The target is a HAMP domain-containing protein from Thermus, possibly a single domain of it. Its binding site runs along helices, where leucines and alanines lie among charged side chains. The binder is a 91-residue minibinder with three helices. Every structure and binding effect here is computed, not measured.

Target sequence: MRRTRKHLEEMAQAARALALYAEDLHALLSERPLEAERVAREVEEAVGELRGLVSRLYALEARLKAPYEDNSAAALRELFGEV

Starting binder sequence: SEEAAKEIDEQIEEAAKGLRSLLEQERRARKGKGGKGAPVSKEDVLSVLQSSISILKAIEKAFEEAAAASDDDDDDDVVLFPLILVRAALQ

Each design makes replacements in the working design, the best so far, and is compared with it. Residues belong to the binder unless marked as the target's.

I need a binder at least as good as the working design. Does p.Leu23Asn + p.Glu65Ile + p.Phe81Arg clear that bar?

Prediction: Yes, it roughly matches it, though the working design stays. Leu23 in the first helix lies against target Asp24, Leu25 and Leu28, which asparagine only grazes. Positions 65 and 81 lose their contacts with target Met1 and Glu61. The pose shifts and Val79 reaches target Thr4 and Leu8, perhaps compensating.

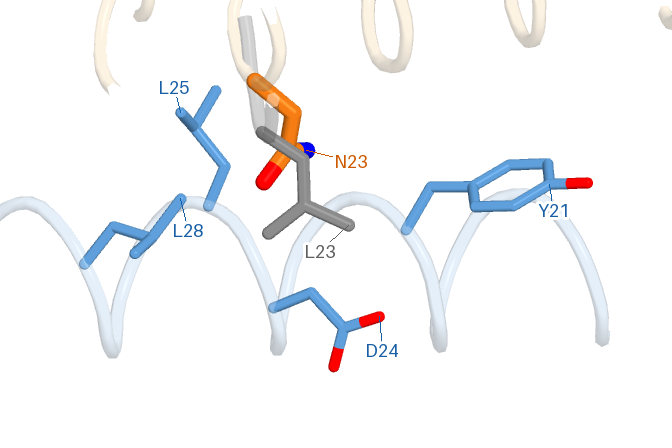
Position 23 with p.Leu23Asn beside target Tyr21, Asp24, Leu25 and Leu28, with the old side chain gray, the new orange and target residues blue. These views use one predicted model apiece and draw its polar contacts as dashes; some don't hold up in repeat predictions, and the text doesn't count them.

Does p.Asp75Glu + p.Val79Met + p.Phe81Asn make this a better or a worse binder?

Prediction: A worse binder, with no reliable pose. Of these third-helix residues, only Phe81 has a steady contact, with target Glu61. Arginine gave up that contact in the previous design without apparent harm, so the contacts do not explain this result.

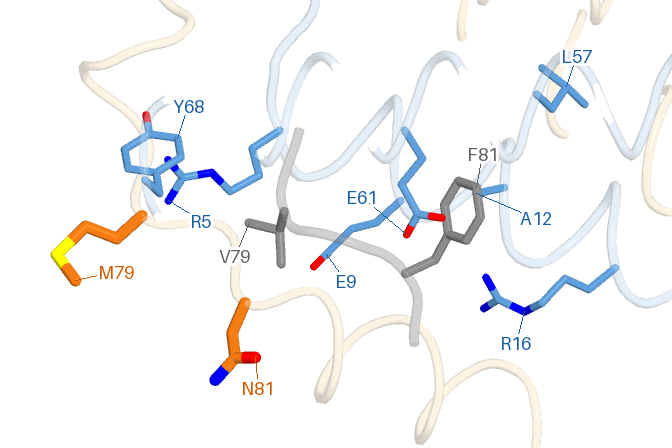
Replacements p.Phe81Asn and p.Val79Met, laid onto the working design's pose, with target Leu57, Glu61 and Tyr68 among the residues drawn.

What is the expected binding outcome of p.Leu46Ala + p.Leu49Asp + p.Phe81His?

Prediction: Likely impaired, and the binder cannot be placed with confidence. In the second helix, Leu46 rests on target Glu42 and Val43, and Leu49 on target Ala46. Alanine shortens one side chain and aspartate brings charge to a nonpolar contact. Either could hurt, and histidine's share is unknown.

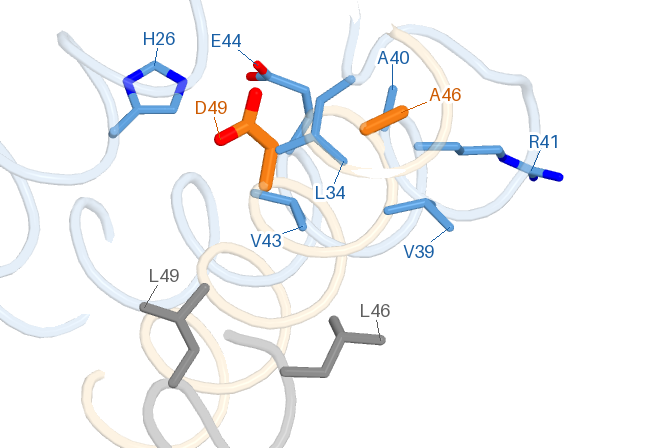
Replacements p.Leu49Asp and p.Leu46Ala, laid onto the working design's pose, near target Val39, Ala40, Val43 and Glu44.

Is p.Glu2Asp + p.Asp9Lys + p.Ala67Gln an upgrade?

Prediction: Yes, a large upgrade, and it becomes the working design. Glu2 only brushes target Arg3, whereas Asp2 hydrogen-bonds to target His7. Lys9 lies against target Glu10, removing a pairing of like charges. Gln67 keeps alanine's contact with target Leu64 and adds a hydrogen bond to target Arg63. The pose shifts, moving Phe63 off target Leu57 and onto target Thr4, His7 and Met11. Better polar matching plausibly helps, but no single replacement can be credited.

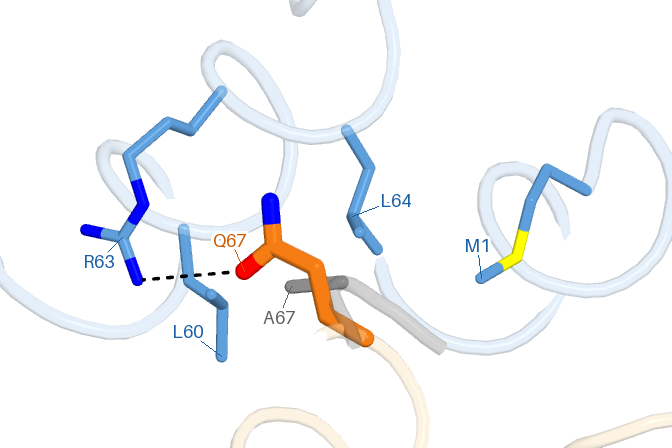
Replacement p.Ala67Gln, with the old binder laid onto the new pose, beside target Met1, Leu60, Arg63 and Leu64.

After p.Leu22Glu + p.Leu46Met + p.Ser70Asp, how well does this binder bind?

Prediction: Probably far less well, and no dependable pose emerges. Glutamate puts a charge where Leu22 meets target Leu25, a likely cost. Methionine stays nonpolar but changes the shape facing target Glu42 and Val43. Ser70, in a loop, has only a glancing contact with target Met1 to lose.

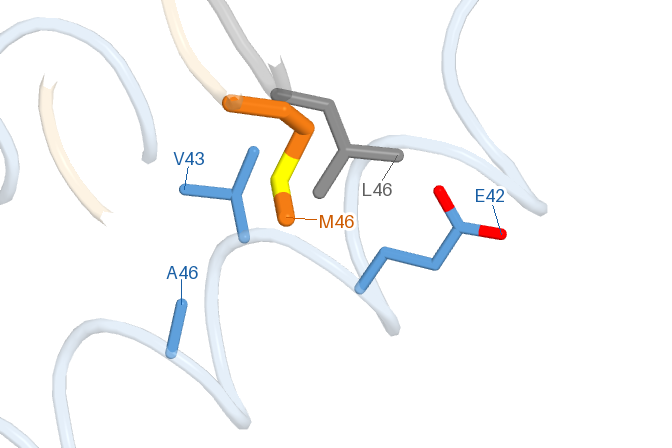
Replacement p.Leu46Met beside target Glu42, Val43 and Ala46.

Does p.Glu26Asn + p.Ser52Leu + p.Ile59Asn at least equal the working design?

Prediction: No, it falls far short, leaving the pose uncertain. Glu26 lies along target Leu28 and Leu29 and forms a salt bridge with target Arg32, which neutral asparagine cannot do. Asn59 makes a nonpolar contact with target Met11 polar. Leu52 adds bulk where serine just reaches target Leu18. Any of these could contribute.

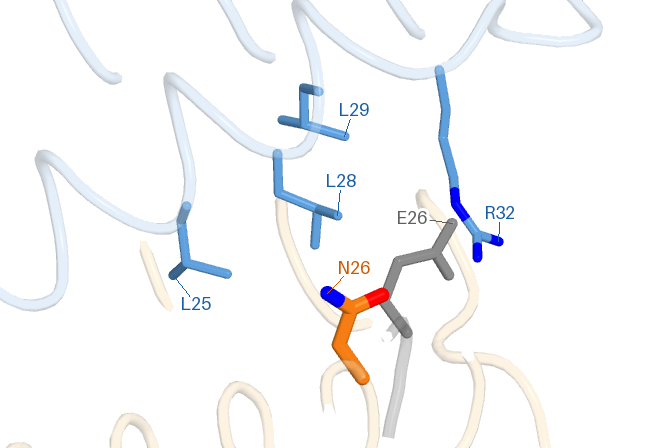
Replacement p.Glu26Asn among target Leu25, Leu28, Leu29 and Arg32.

Would p.Asp2Tyr + p.Lys9Glu + p.Gln67Ile give a better or a worse binder?

Prediction: A much worse binder. Tyr2 loses the hydrogen bond to target His7. Glu9 picks one up with that histidine but brings negative charge back beside target Glu10. Ile67 touches target Leu60, Arg63 and Leu64 but cannot hydrogen-bond through its side chain. Phe63 also leaves target Thr4 and His7. Together, these changes suggest that polar matching matters at this end of the site.

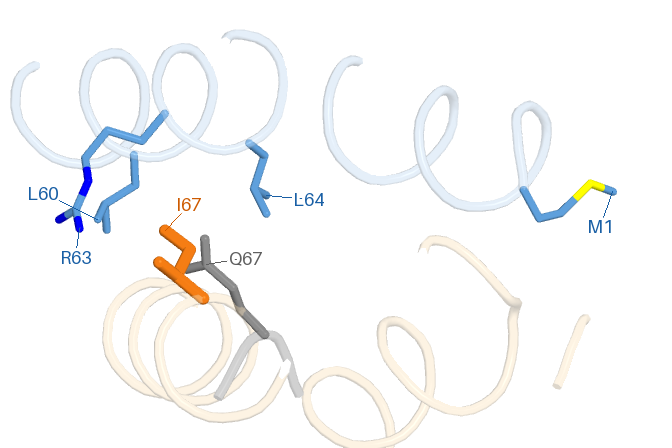
Replacement p.Gln67Ile near target Met1, Leu60, Arg63 and Leu64.

How is p.Ala15Asp + p.Leu56Pro + p.Gln67Asp expected to compare with the working design?

Prediction: Likely severely impaired, without a trustworthy pose. Leu56 sits within the second helix against target Ala15 and Leu53, and proline, lacking a backbone NH, tends to break helices. Asp15 introduces charge near target Leu18. Asp67 could suit target Arg63 in charge but is shorter than glutamine. Proline is a natural suspect, though it is not tested alone.

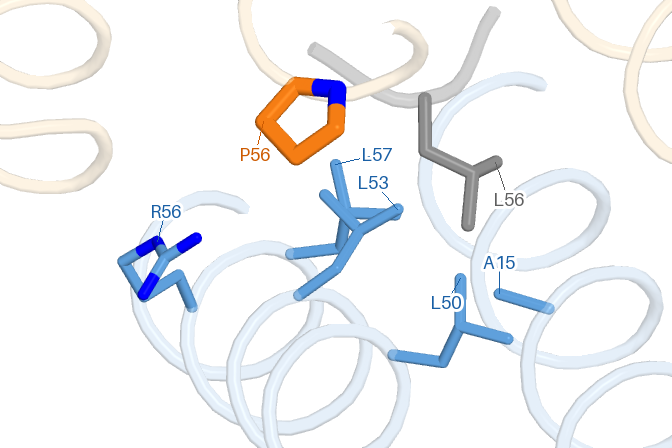
Replacement p.Leu56Pro with target Ala15, Leu50, Leu53, Arg56 and Leu57.

Does p.Arg20Leu + p.Leu49Ile + p.Glu60Asp count as an upgrade?

Prediction: No, a downgrade. Leu20 still meets target Tyr21, Ile49 keeps target Ala46 and adds target Ala22, and Asp60 retains the salt bridge to target Arg56. Elsewhere, Leu23, Ile59 and Phe63 lose target Leu28, Met11 and Thr4, respectively. The cost may lie in those indirect changes, since the replaced positions keep their partners.

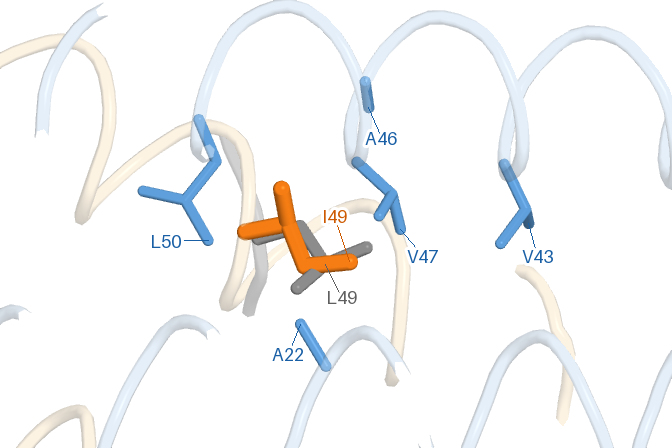
Replacement p.Leu49Ile near target Ala22, Val43, Ala46, Val47 and Leu50.

How well does the binder bind with p.Ala16Glu + p.Leu23Tyr + p.Leu49Glu?

Prediction: Probably much less well, and its placement is unresolved. Ala16 fits against target Leu18 and Tyr21, and Leu49 against target Ala46, so both glutamates bring charge to largely nonpolar surfaces. Tyrosine may also be too bulky where Leu23 meets target Asp24, Leu25 and Leu28.

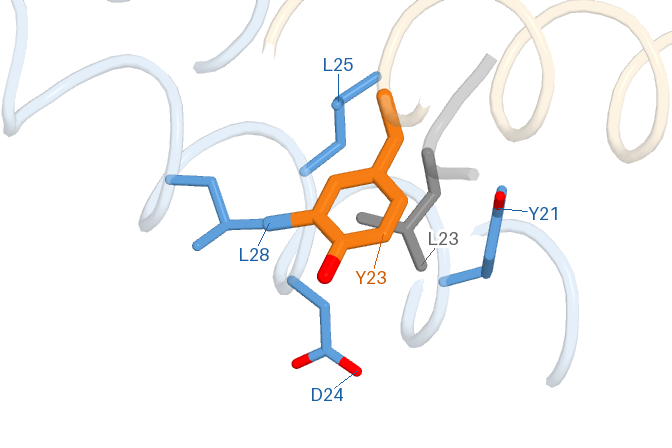
Replacement p.Leu23Tyr facing target Tyr21, Asp24, Leu25 and Leu28.

I need to match or beat the working design. Does p.Leu19Met + p.Asp74Glu + p.Val78Leu manage that?

Prediction: Yes, it surpasses it and becomes the working design. Met19 keeps leucine's contacts with target Leu18 and Ala22 and also reaches target Tyr21. Nearby, Ala16 gains target Ala17, while Leu22 loses target Leu25. Neither Glu74 nor Leu78 touches the target steadily. Flexible methionine fitting against the aromatic ring is a plausible reason, but its effect is not isolated.

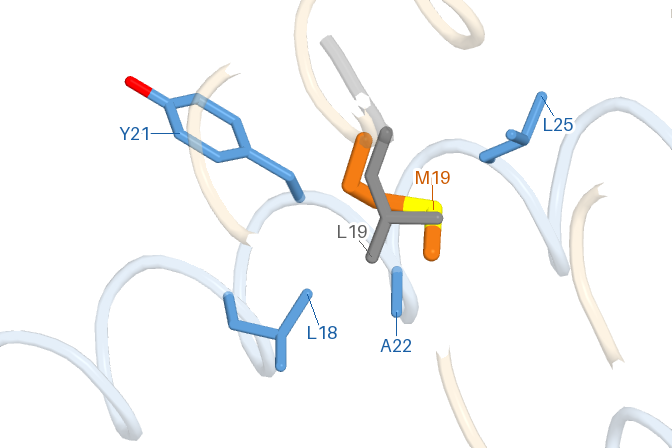
Replacement p.Leu19Met among target Leu18, Tyr21, Ala22 and Leu25.

Is the binder better or worse with p.Ala5Asn + p.Lys9Tyr + p.Val40Ile?

Prediction: Much worse. Tyr9 hydrogen-bonds to target Glu10 but gives up lysine's salt bridge. Asn5 hydrogen-bonds to target His7, which alanine simply rests against, while Asp2 loses that histidine as the pose shifts. Ile40 keeps the loop's backbone hydrogen bond to target Arg32 and adds target Leu29. The new contacts apparently fail to repay the lost pairings.

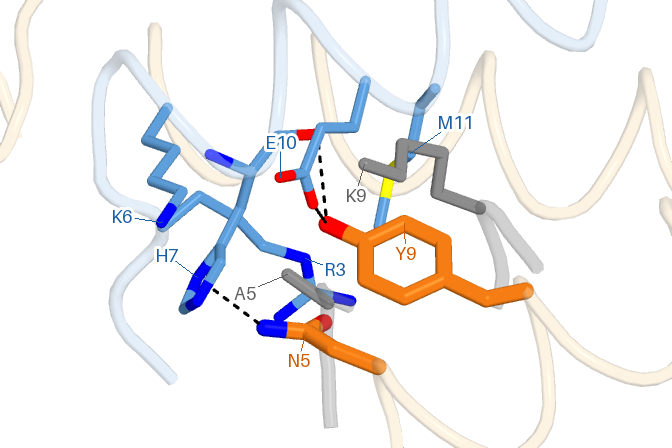
Replacements p.Lys9Tyr and p.Ala5Asn near target Arg3, Lys6, His7, Glu10 and Met11.

What binding outcome is expected from p.Ile8Val + p.Glu60Asp + p.Val86Glu?

Prediction: Likely impaired. Val8 still touches target Met11, though with a smaller side chain. Asp60 keeps the salt bridge to target Arg56 but no longer reaches target Leu57. Position 86 has no steady contact either way, and the pose shifts. Both designs containing Asp60 fare worse, hinting that glutamate's length is useful, although each carries other replacements.

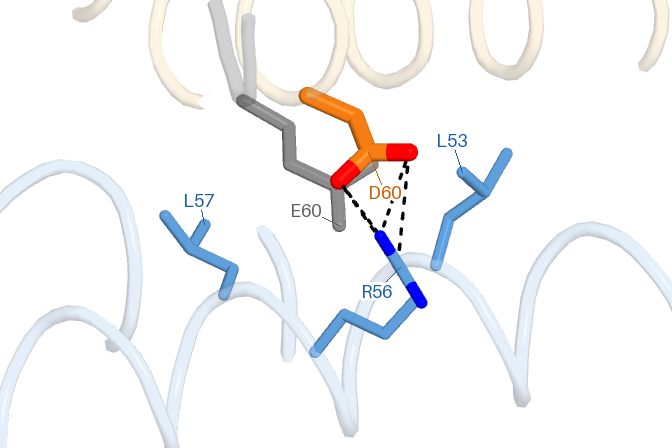
Replacement p.Glu60Asp beside target Leu53, Arg56 and Leu57.

Would p.Gly37Val + p.Phe63Gly + p.Asp77Glu be an upgrade?

Prediction: No, a steep downgrade. Phe63 in the second helix spans target Thr4, Leu8, Met11 and Leu60, whereas glycine scarcely reaches target Leu60 and Leu64. Val37 stays clear of the target, Glu77 only skims target Leu8, and the pose shifts. Losing the ring is the likeliest cause, since glycine both empties that space and favors helices poorly.

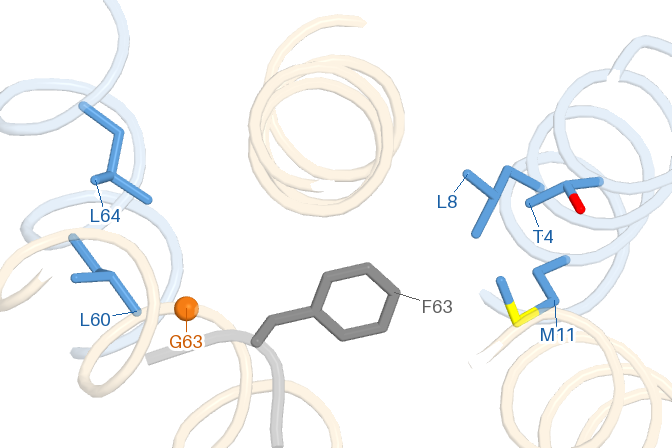
Replacement p.Phe63Gly with target Thr4, Leu8, Met11, Leu60 and Leu64.

After p.Arg30Gln + p.Ile53Met + p.Val79Ile, how does the binder fare?

Prediction: It probably binds far less well. Gln30 keeps the hydrogen bond to the backbone of target Leu28 but loses the salt bridge to target Glu31. Met53 meets the same target residues as isoleucine: Ala46, Glu49, Leu50 and Leu53. Ile79 keeps target Thr4 and adds target Leu64, while Ile59 loses target Met11. The missing charge may matter, but the contacts only partly explain so large a drop.

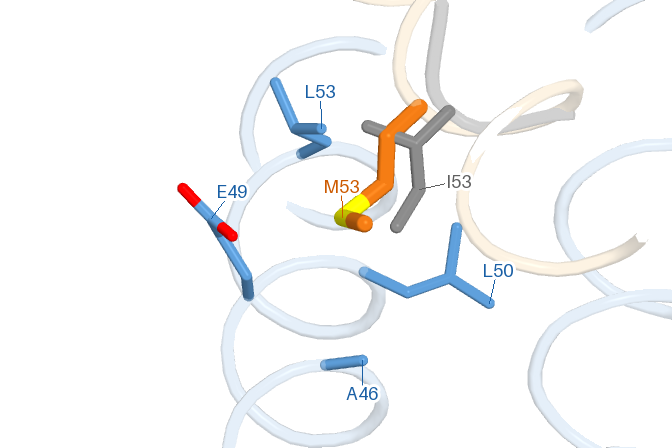
Replacement p.Ile53Met against target Ala46, Glu49, Leu50 and Leu53.

With the working design as the bar, does p.Glu43Ile + p.Leu46Gln + p.Leu49Ile clear it?

Prediction: No, it falls far short and yields no credible pose. Glu43 touches target Val39, and glutamine makes position 46 polar beside target Val43. Ile49 appeared earlier in a design that kept its pose. Designs with alanine, methionine or glutamine at 46 all lack a reliable pose, suggesting that leucine's shape matters, though none changes it alone.

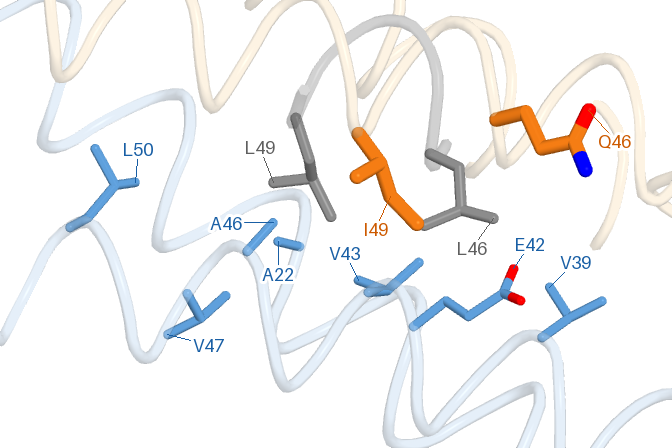
Replacements p.Leu49Ile and p.Leu46Gln near target Ala22, Glu42, Val43, Ala46 and Val47.

Does p.Leu23Asn + p.Val40Gln + p.Glu43Val produce a better or a worse binder?

Prediction: A far worse binder, with no settled pose. Leu23 contacts target Asp24 and Leu25, but Asn23 was tolerated in the first design, so suspicion falls on its companions or the changed background. Val40 bonds to target Arg32 through its backbone, which glutamine could also do. Valine, replacing Glu43 beside target Val39, is less favorable in a helix. The cause remains open.

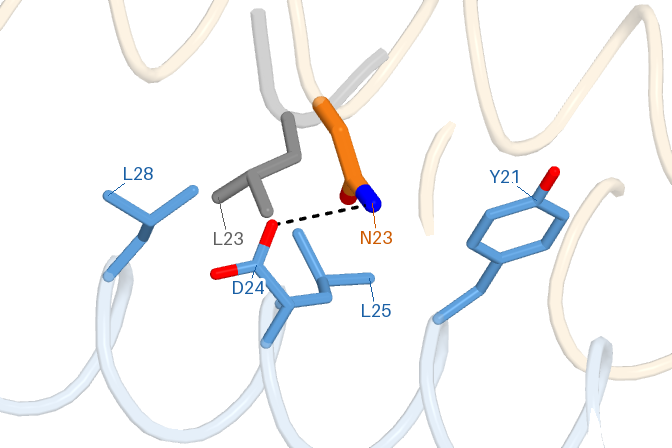
Replacement p.Leu23Asn near target Tyr21, Asp24, Leu25 and Leu28.

The best design overall carries p.Glu2Asp + p.Asp9Lys + p.Leu19Met + p.Ala67Gln + p.Asp74Glu + p.Val78Leu. It is predicted to bind far better than the starting binder, with a confidently modelled interface.

Final binder sequence: SDEAAKEIKEQIEEAAKGMRSLLEQERRARKGKGGKGAPVSKEDVLSVLQSSISILKAIEKAFEEAQAASDDDEDDDLVLFPLILVRAALQ

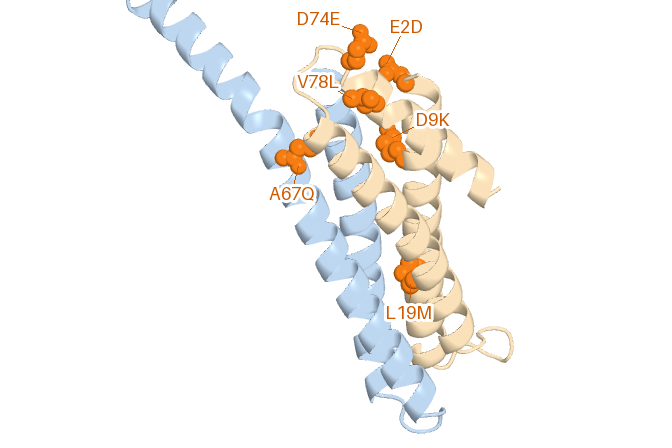
The whole final complex, with the target pale blue, the binder pale orange and side chains that differ from the start as orange spheres.

For this target, the predictions favor a nonpolar strip along the binder's first two helices, although every lesson comes from grouped replacements. They favor an aromatic ring at 63 against target Leu8, Met11 and Leu60, methionine at 19 by target Tyr21, and a small residue at 16. Aliphatic side chains at 8, 46, 49, 53, 56 and 59 complete the strip, with leucine preferred at 46.

Around it, they favor matched polar partners: Asp2 with target His7 and Arg3, Lys9 with target Glu10, Glu26 with target Arg32, Arg30 with target Glu31, Glu60 with target Arg56, and Gln67 with target Arg63. They disfavor negative charge beside target Glu10, charged or polar residues within the strip, proline or glycine in the second helix, and giving up a salt bridge for extra contacts.